The target is an SRPBCC family protein from bacteria.

Target sequence: MAVTALAQKEFIVNTTPDRVWRLIGKVIFSVLPGMESMEILDENNFRALLRVKMMGFEWVLKLKGEMVDISPPESFSVRLLLEGLGGLVKADQRVALVMTPVENGKTAVACRAAAEGMGFLQRTLLMGQARSFARQTFEAIEKRLKELA

Starting binder sequence: GRFRFDSYEEWASWFLRNFRKAMRLAPKKSESAVQKAIDIFKLAERAENADEMDDAAEKLDDLVQELEAA

Co-folded model of the target and the binder:
């Protein structure tokens, strides 16, 4: 199965990687566009319901997330399984964040998102929206981290 | 069947155009019409040969015609 890039973003936060790590923990569950509810299942697993507008009406997507490859304060990844729209959407995504110290006590944050397992019709139909969702999420992360730092 | 597509790409382009049309029209009729369109999409995604591709196209064409006949 081919891996398809959805979005990437790099930015500087005016604080240390340890603090960025803690701030991410405070905001990560509030930055998803359209989030209606969220349930923490255990330390590394969560579920959420997202409300999205597609094809002229609103849909609820079911999201299951798993935190993986956790290396504080430097990096982590999240596997996201999305399902909804009567079965039209079924996606397996991976989001990775990397925090690297840079000069003057600052942190470079790199965000990347990719998807796999999308069929050709599904990808052709939904890729623009999937990319937009990922970009909006990363923009929200940047905004929240810069506000709180 | 009803359709003669010269390539996978031609079939997919036709299918997606008509699927988008069905998804514009179906909500005006019923939630079951929306789910029917989605089920046909899933059938098309699973198609492995020309017969299955044609079958999905015929089902979608029938659905669009039903939705247009208001």
């Amino acid at each position: 199965m081919a891996v398809t890039a959805l979005a990437q973003k790099e930015f500087i936060v005016n604080t240390t990687p340890d603090r960025v790590w803690r701030l991410i923990g405070k905001v990560i569950f509030s930055v998803l566009p359209g989030m209606e509810s969220m349930e923490i299942l255990d330390e590394n697993n969560f579920r959420a319901l997202l409300r999205v507008k597609m094809m002229g009406f609103e849909w609820v997507l079911k999201l299951k997330g798993e935190m993986v490859d956790i290396s504080p304060p430097e990096s982590f990844s999240v596997r996201l399984l999305l399902e909804g729209l009567g079965g039209l959407v079924k996606a397996d995504q991976r989001v990775a964040l990397v925090m690297t110290p840079v000069e003057n006590g600052k942190t470079a944050v790199a965000c990347r998102a990719a998807a796999e397992g999308m069929g050709f019709l599904q990808r052709t139909l939904l890729m623009g929206q999937a990319r937009s969702f990922a970009r909006q999420t990363f923009e929200a992360i940047e905004k929240r981290l810069k506000e709180l730092a | 069947g009803r359709f003669r597509f010269d390539s996978y790409e031609e079939w997919a382009s036709w299918f997606l155009r008509n699927f988008r049309k069905a998804m514009r029209l179906a909500p005006k009729k019923s939630e079951s019409a929306v789910q029917k369109a989605i089920d046909i999409f899933k059938l098309a995604e699973r198609a492995e040969n020309a017969d299955e591709m044609d079958d999905a196209a015929e089902k979608l064409d029938d659905l669009v015609q039903e939705l247009e006949a208001a």

All structures and binding effects here are computed rather than measured, and may be mistaken.

## Candidate 1: A44S

The A44S mutation probably makes a far worse binder. Ala44, in the binder's second helix, only grazes the target's Leu121, and serine does the same. The difference appears next door, where the binder's Glu45 loses its contact with the target's Gly119 and its hydrogen bond to the Leu121 backbone. Serine is more polar than alanine and less suited to a helix, so it may unsettle the segment that positions Glu45. The starting design remains the template, the best design so far and the basis for the next candidate.

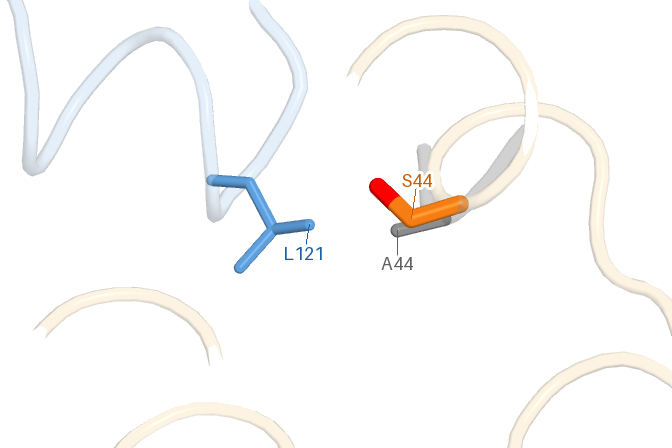
A44S beside the target's Leu121, with the old side chain in gray, the new one in orange and target residues in blue. Each close-up shows one of several predicted models, with close polar atoms joined by dashes; some don't hold up in repeat predictions, and the text doesn't count them.

## Candidate 2: F41L

In this candidate, F41L is predicted to render the binder far less sticky toward the target. Phe41, in the second helix, lies against the target's Leu88, Leu121, Gln122 and Leu125, bridging a strand and a helix. Leucine still reaches the leucines but misses Gln122, and the binder's Phe19 also loses touch with Leu88. The broad ring seems both to cover this greasy patch and to support the packing around it. Phe41 is retained.

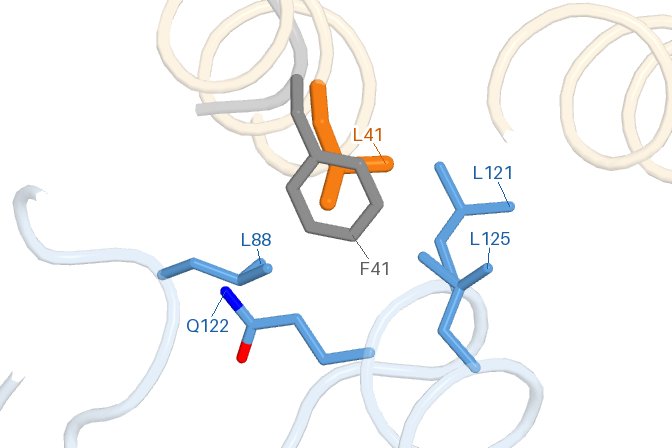
F41L with the target's Leu88, Leu121, Gln122 and Leu125.

## Candidate 3: F41S/E45V

The F41S/E45V change is expected to hurt binding severely. The pair yields no reliable bound structure, so only the old contacts offer clues. Serine gives up the ring at binder position 41. Valine cannot reproduce the hydrogen bonds that Glu45, one turn along, makes to the backbone of the target's Leu121 and Gln122. Either loss could be costly, and their shares cannot be separated. Neither mutation is kept.

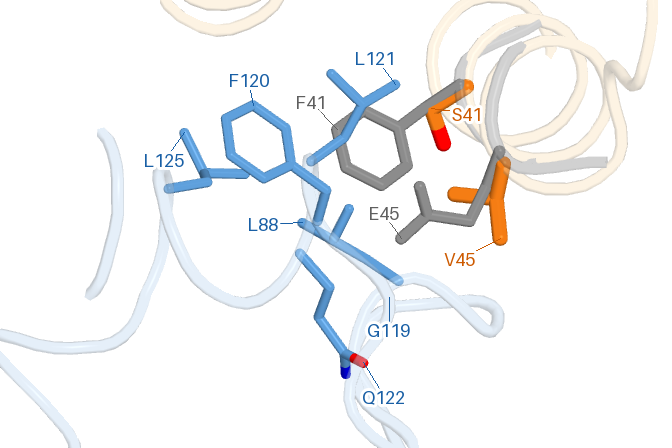
F41S/E45V laid onto the template's pose, near the target's Leu88, Gly119, Leu121, Gln122 and Leu125.

## Candidate 4: F41I

Here F41I lowers predicted binding sharply, and the binder's placement on the target becomes uncertain. Isoleucine is hydrophobic, but it branches close to the backbone and lacks the reach and flat face of phenylalanine. Since leucine also fares badly, the pocket between the target's Leu88 and Leu121 appears to select for size and shape as well as greasiness. The template is unchanged.

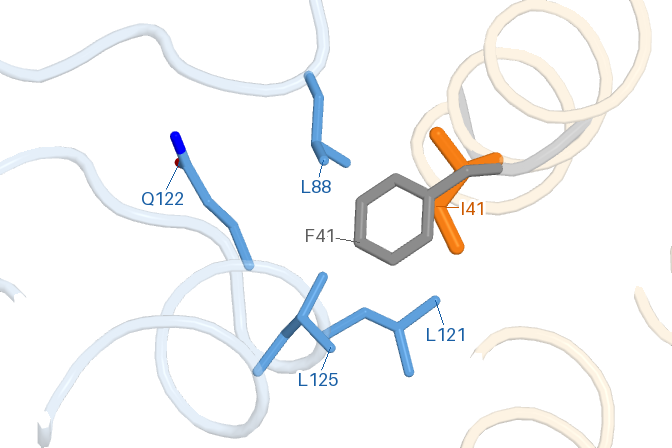
F41I laid onto the template's pose, among the target's Leu88, Leu121, Gln122 and Leu125.

## Candidate 5: F15I/L16F

F15I/L16F is probably a much weaker binder, and no dependable pose emerges for it. In the template's first helix, Phe15 rests on the target's Leu121, while Leu16 meets Leu121, Thr124 and Leu125. The mutations shift aromatic bulk along by one residue while keeping both positions nonpolar. That could leave a gap at one site and crowd the other, although neither mutation can be blamed individually. Both are set aside.

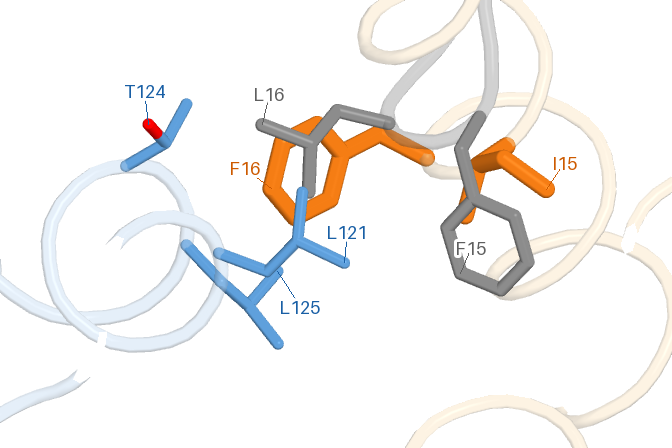
F15I/L16F facing the target's Leu121, Thr124 and Leu125.

## Candidate 6: L16N/I38V

In this case, L16N/I38V leaves the binder less sticky toward the modelled target. The binder's Asn16 donates a hydrogen bond to the target's Leu121 backbone and still touches Leu125, but gives up leucine's packing against Leu121 and Thr124. In the second helix, Val38 keeps isoleucine's contact with the target's Leu88 and loses that with Gly86. The binder's Pro27 also reaches the target's Trp59.

A new hydrogen bond need not pay for lost nonpolar packing, because a polar group must first shed its water. This pair alone does not show which mutation is responsible, and the template stands.

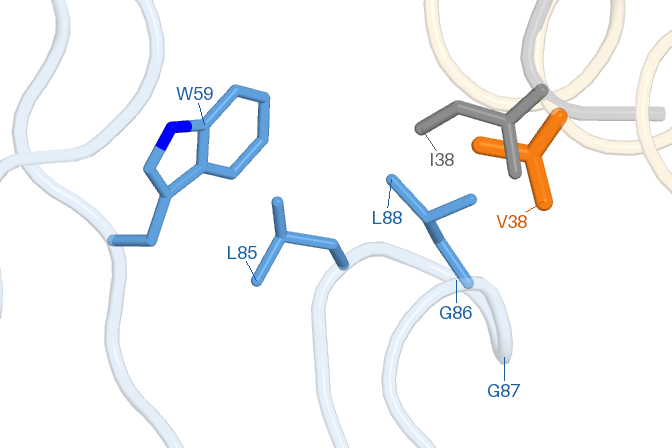
The I38V mutation of this pair, near the target's Trp59, Gly86, Gly87 and Leu88.

## Candidate 7: L16R

The L16R change is predicted to hurt binding greatly, with no trustworthy complex to inspect. Arginine brings a long, charged side chain to the spot where the binder's Leu16 fits against the target's Leu121, Thr124 and Leu125. None of these offers an opposite charge. The site probably prefers a compact nonpolar residue, a reading consistent with the candidates carrying phenylalanine or asparagine here. Leu16 stays.

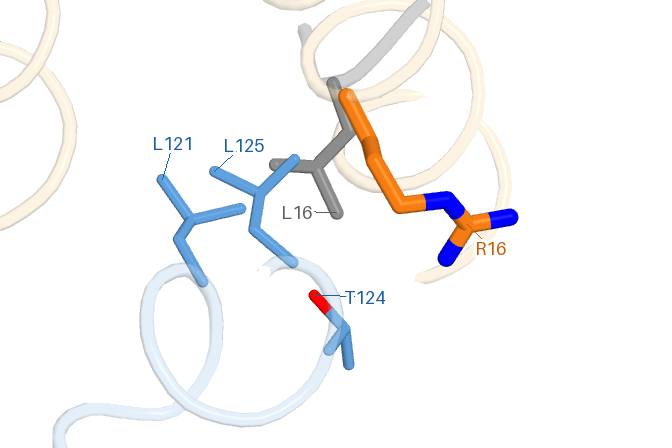
L16R with the target's Leu121, Thr124 and Leu125.

## Candidate 8: F41I/E45S

Here F41I/E45S lowers computed binding steeply and leaves the pose unresolved. The binder's Glu45 normally accepts hydrogen bonds from the backbone at the start of a target helix, where exposed amide groups suit a carboxylate. Serine can form hydrogen bonds too, but is uncharged and probably too short to reach. Because F41I alone already brings a large predicted loss, the pair says little about E45S. Neither is carried forward.

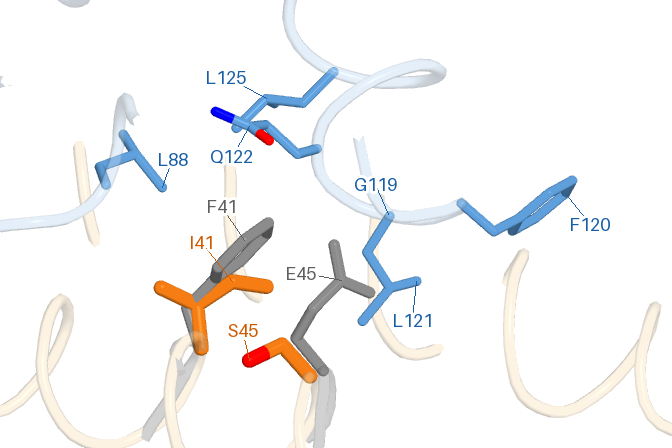
F41I/E45S laid onto the template's pose, near the target's Leu88, Gly119, Leu121, Gln122 and Leu125.

## Candidate 9: A12L

A12L likely gives a worse binder. Ala12, in the first helix, sits against the target's Phe120. Leucine keeps that contact without finding another partner, and farther off the binder's Pro27 picks up the target's Trp59. The contacts do not explain the decline, though a larger side chain may be awkward to accommodate so close to the ring. The template keeps alanine.

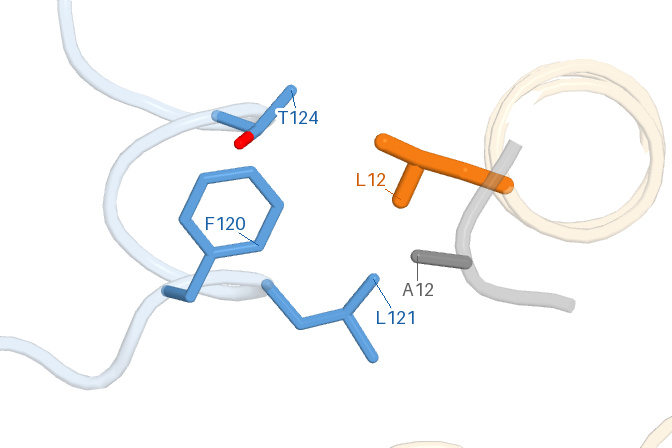
A12L near the target's Phe120, Leu121 and Thr124.

## Candidate 10: Q35H/E45W

In this candidate, Q35H/E45W is expected to render the binder much less sticky, and no convincing pose is found. Both mutations replace hydrogen-bonding residues of the second helix: Gln35 bonds to the target's Gly86 backbone, and Glu45 to that of Leu121 and Gln122. Histidine offers a different geometry from glutamine, while tryptophan is bulky and cannot stand in for a carboxylate. Either could disrupt docking, and both are dropped.

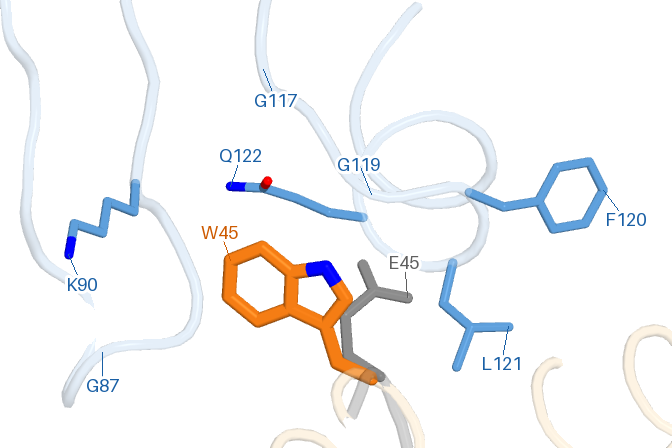
The E45W mutation of this pair laid onto the template's pose, near the target's Gly119, Phe120, Leu121 and Gln122.

## Candidate 11: A44F

The A44F change hurts predicted binding badly. The light contact between the binder's Ala44 and the target's Leu121 might suggest room to grow, yet phenylalanine produces no well-defined complex. Its ring may crowd the interface or the binder's own core. Taken with A44S, this suggests a position that needs to be both small and nonpolar, and Ala44 remains.

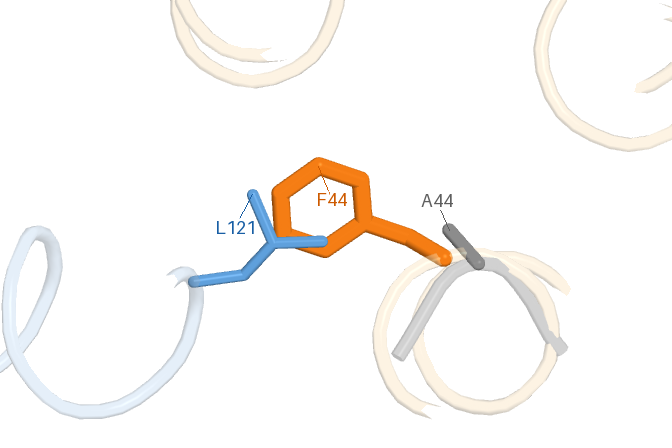
A44F laid onto the template's pose, beside the target's Leu121.

## Candidate 12: F19L/K42E

Here F19L/K42E lowers expected binding by a wide margin, and the docking is uncertain. Phe19, in the binder's first helix, spans the target's Leu88 and Leu125, and leucine offers less surface to do so. Lys42, in the second helix, lies against the target's Gly87, where glutamate shortens the side chain and reverses its charge. The two effects cannot be disentangled, and the template keeps both original residues.

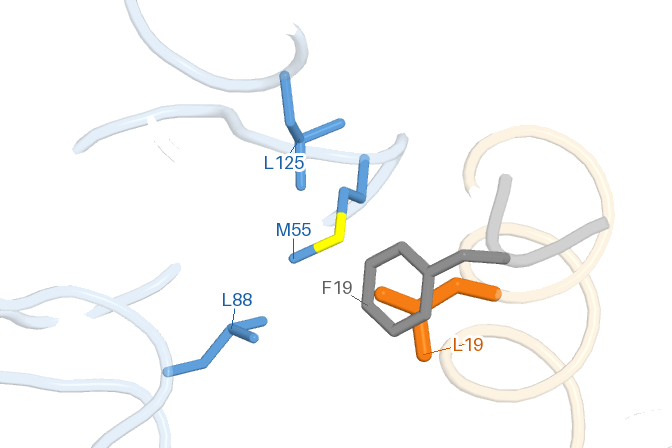
The F19L mutation of this pair, with the target's Met55, Leu88 and Leu125.

## Candidate 13: F15Y

F15Y is probably a poorer binder. The mutation adds only a hydroxyl group, but where the binder's Phe15 packs against the target's Leu121, tyrosine merely brushes it. The ring may shift to find room or water for its polar tip. Like the earlier pair containing isoleucine here, this points to a close fit for plain phenylalanine, which is retained.

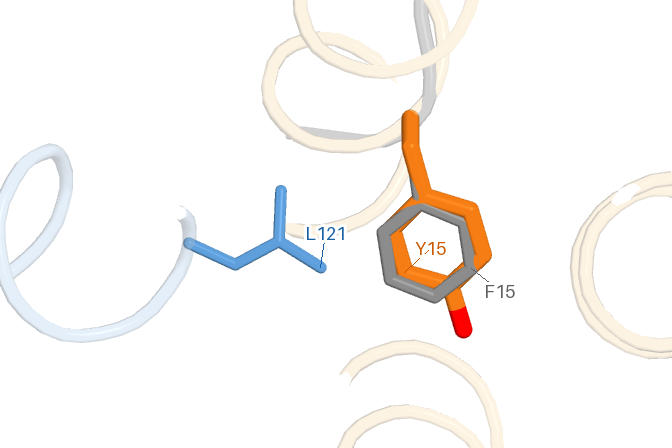
F15Y beside the target's Leu121.

## Candidate 14: Y8N

In this variant, Y8N renders the binder far less sticky by prediction, with no reliable binding arrangement. Tyr8, early in the first helix, packs against the target's Phe120. Asparagine is small and polar and cannot offer the same aromatic surface. The likely lesson is that covering Phe120 matters even though it lies at one end of the interface. Tyr8 stays in the template.

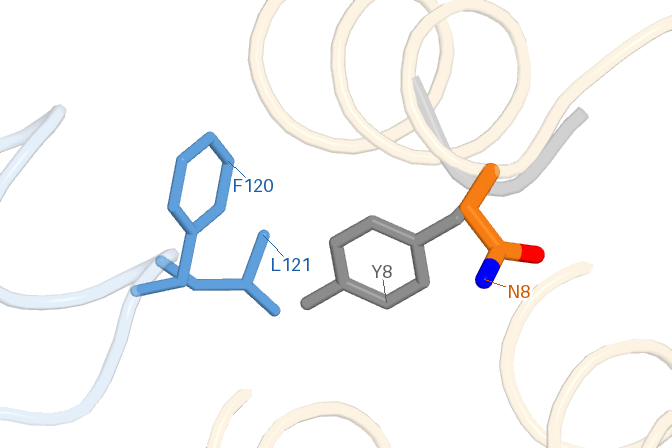
Y8N laid onto the template's pose, near the target's Phe120 and Leu121.

## Candidate 15: F19M

The F19M change is computed to hurt binding heavily, and the pose is again in doubt. Methionine is nonpolar and fairly long, but it is slender and flexible where the binder's Phe19 sets a rigid ring against the target's Leu88 and Leu125. This single mutation suggests that the ring itself matters, in keeping with the earlier pair containing F19L. It is not adopted.

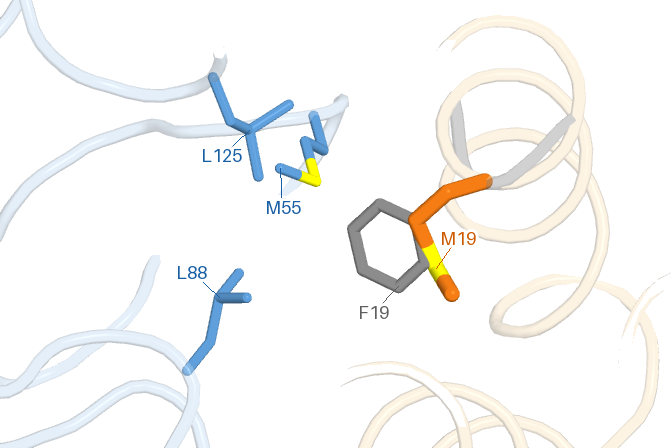
F19M laid onto the template's pose, with the target's Met55, Leu88 and Leu125.

## Candidate 16: I38V

Here I38V raises predicted binding. Removing one methyl group from this second-helix residue preserves contact with the target's Leu88 and gives up Gly86. Elsewhere, the binder's Pro27 gains the target's Trp59, and its Lys28 gains Phe57. The smaller side chain may let the end of the first helix settle against these aromatic strand residues. The Pro27 contact is not enough by itself, since it also appears in candidates that fare worse.

This result also points to L16N as the liability in L16N/I38V. The I38V design becomes the template.

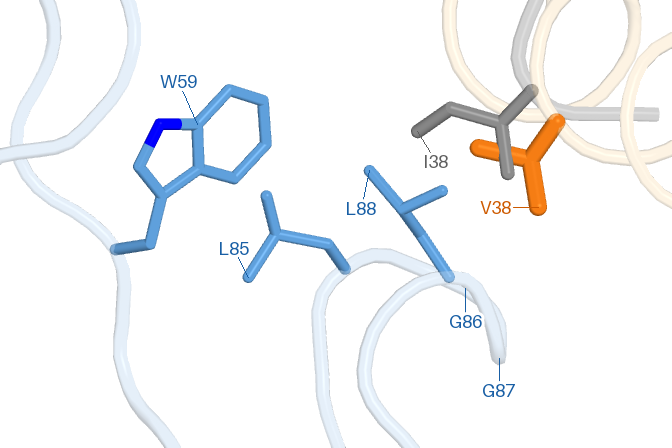
I38V with the target's Trp59, Gly86, Gly87 and Leu88.

## Candidate 17: A47V/D54S

A47V/D54S, added to the new template, probably makes a better binder. Position 47 lies in a binder loop and position 54 in its third helix, and neither has lasting contact with the target before or after mutation. The contacts therefore do not explain the gain. Extra nonpolar bulk or the removal of a negative charge might steady the fold, but neither mutation is tested alone. Both join I38V in the template.

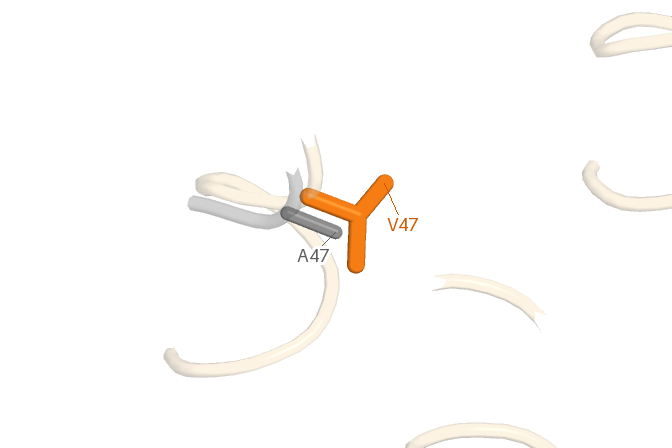
A47V, with no target residue close enough to be drawn.

## Candidate 18: R20I

In this candidate, R20I leaves the binder about as sticky toward the target as before, according to the prediction. Arg20, in the first helix, leans on the target's Leu125, and isoleucine does likewise. Arginine presumably uses the nonpolar stem of its side chain for this contact, so its charge seems dispensable. With no clear gain, the template keeps Arg20.

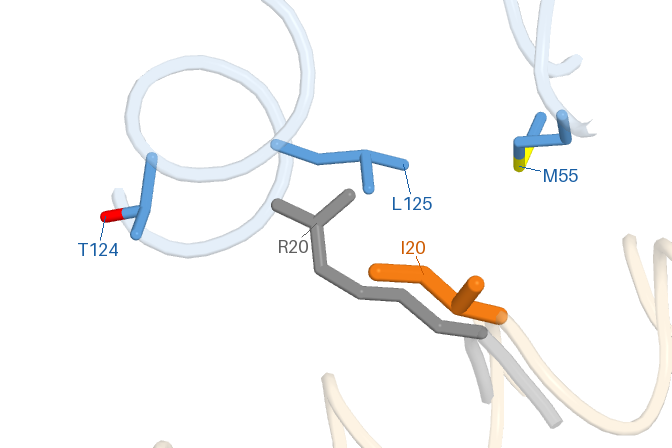
R20I near the target's Met55, Thr124 and Leu125.

## The final design

The best design carries I38V/A47V/D54S. It is predicted to bind far better than the starting design, and its interface is modelled with confidence.

Final binder sequence: GRFRFDSYEEWASWFLRNFRKAMRLAPKKSESAVQKAVDIFKLAERVENADEMSDAAEKLDDLVQELEAA

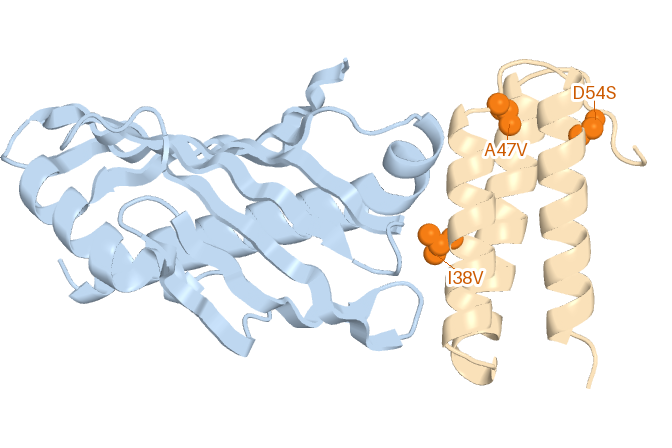
The whole final complex, with the target in pale blue, the binder in pale orange and the side chains that differ from the start as orange spheres.

The predictions favor a binder that covers the target's nonpolar patch at Leu88, Leu121 and Leu125 with closely fitted side chains. On the binder, that means phenylalanine at positions 15, 19 and 41, leucine at 16, and Trp11 against the target's Leu121. An aromatic residue such as Tyr8 suits the target's Phe120. At the other end, the binder's Met23, Pro27, Lys28 and Val34 cover the target's Met55, Phe57 and Trp59, though these positions go untested.

The modelled hydrogen bonds run to the target's backbone: Glu45 engages Leu121 and Gln122, while Gln35 and, in the final design, Lys42 engage Gly86. These binder residues appear worth keeping, although they are only ever mutated in pairs. Modest size is favored at binder positions 12 and 44, both alanine, and at 38, where valine does better than isoleucine. Position 20 accepts arginine or isoleucine, and the pairing of Val47 with Ser54 is favored away from the interface.

The predictions argue against replacing the interface rings with smaller or more flexible side chains, putting polar or charged groups against the target's leucines, and adding bulk wherever a contact merely looks light.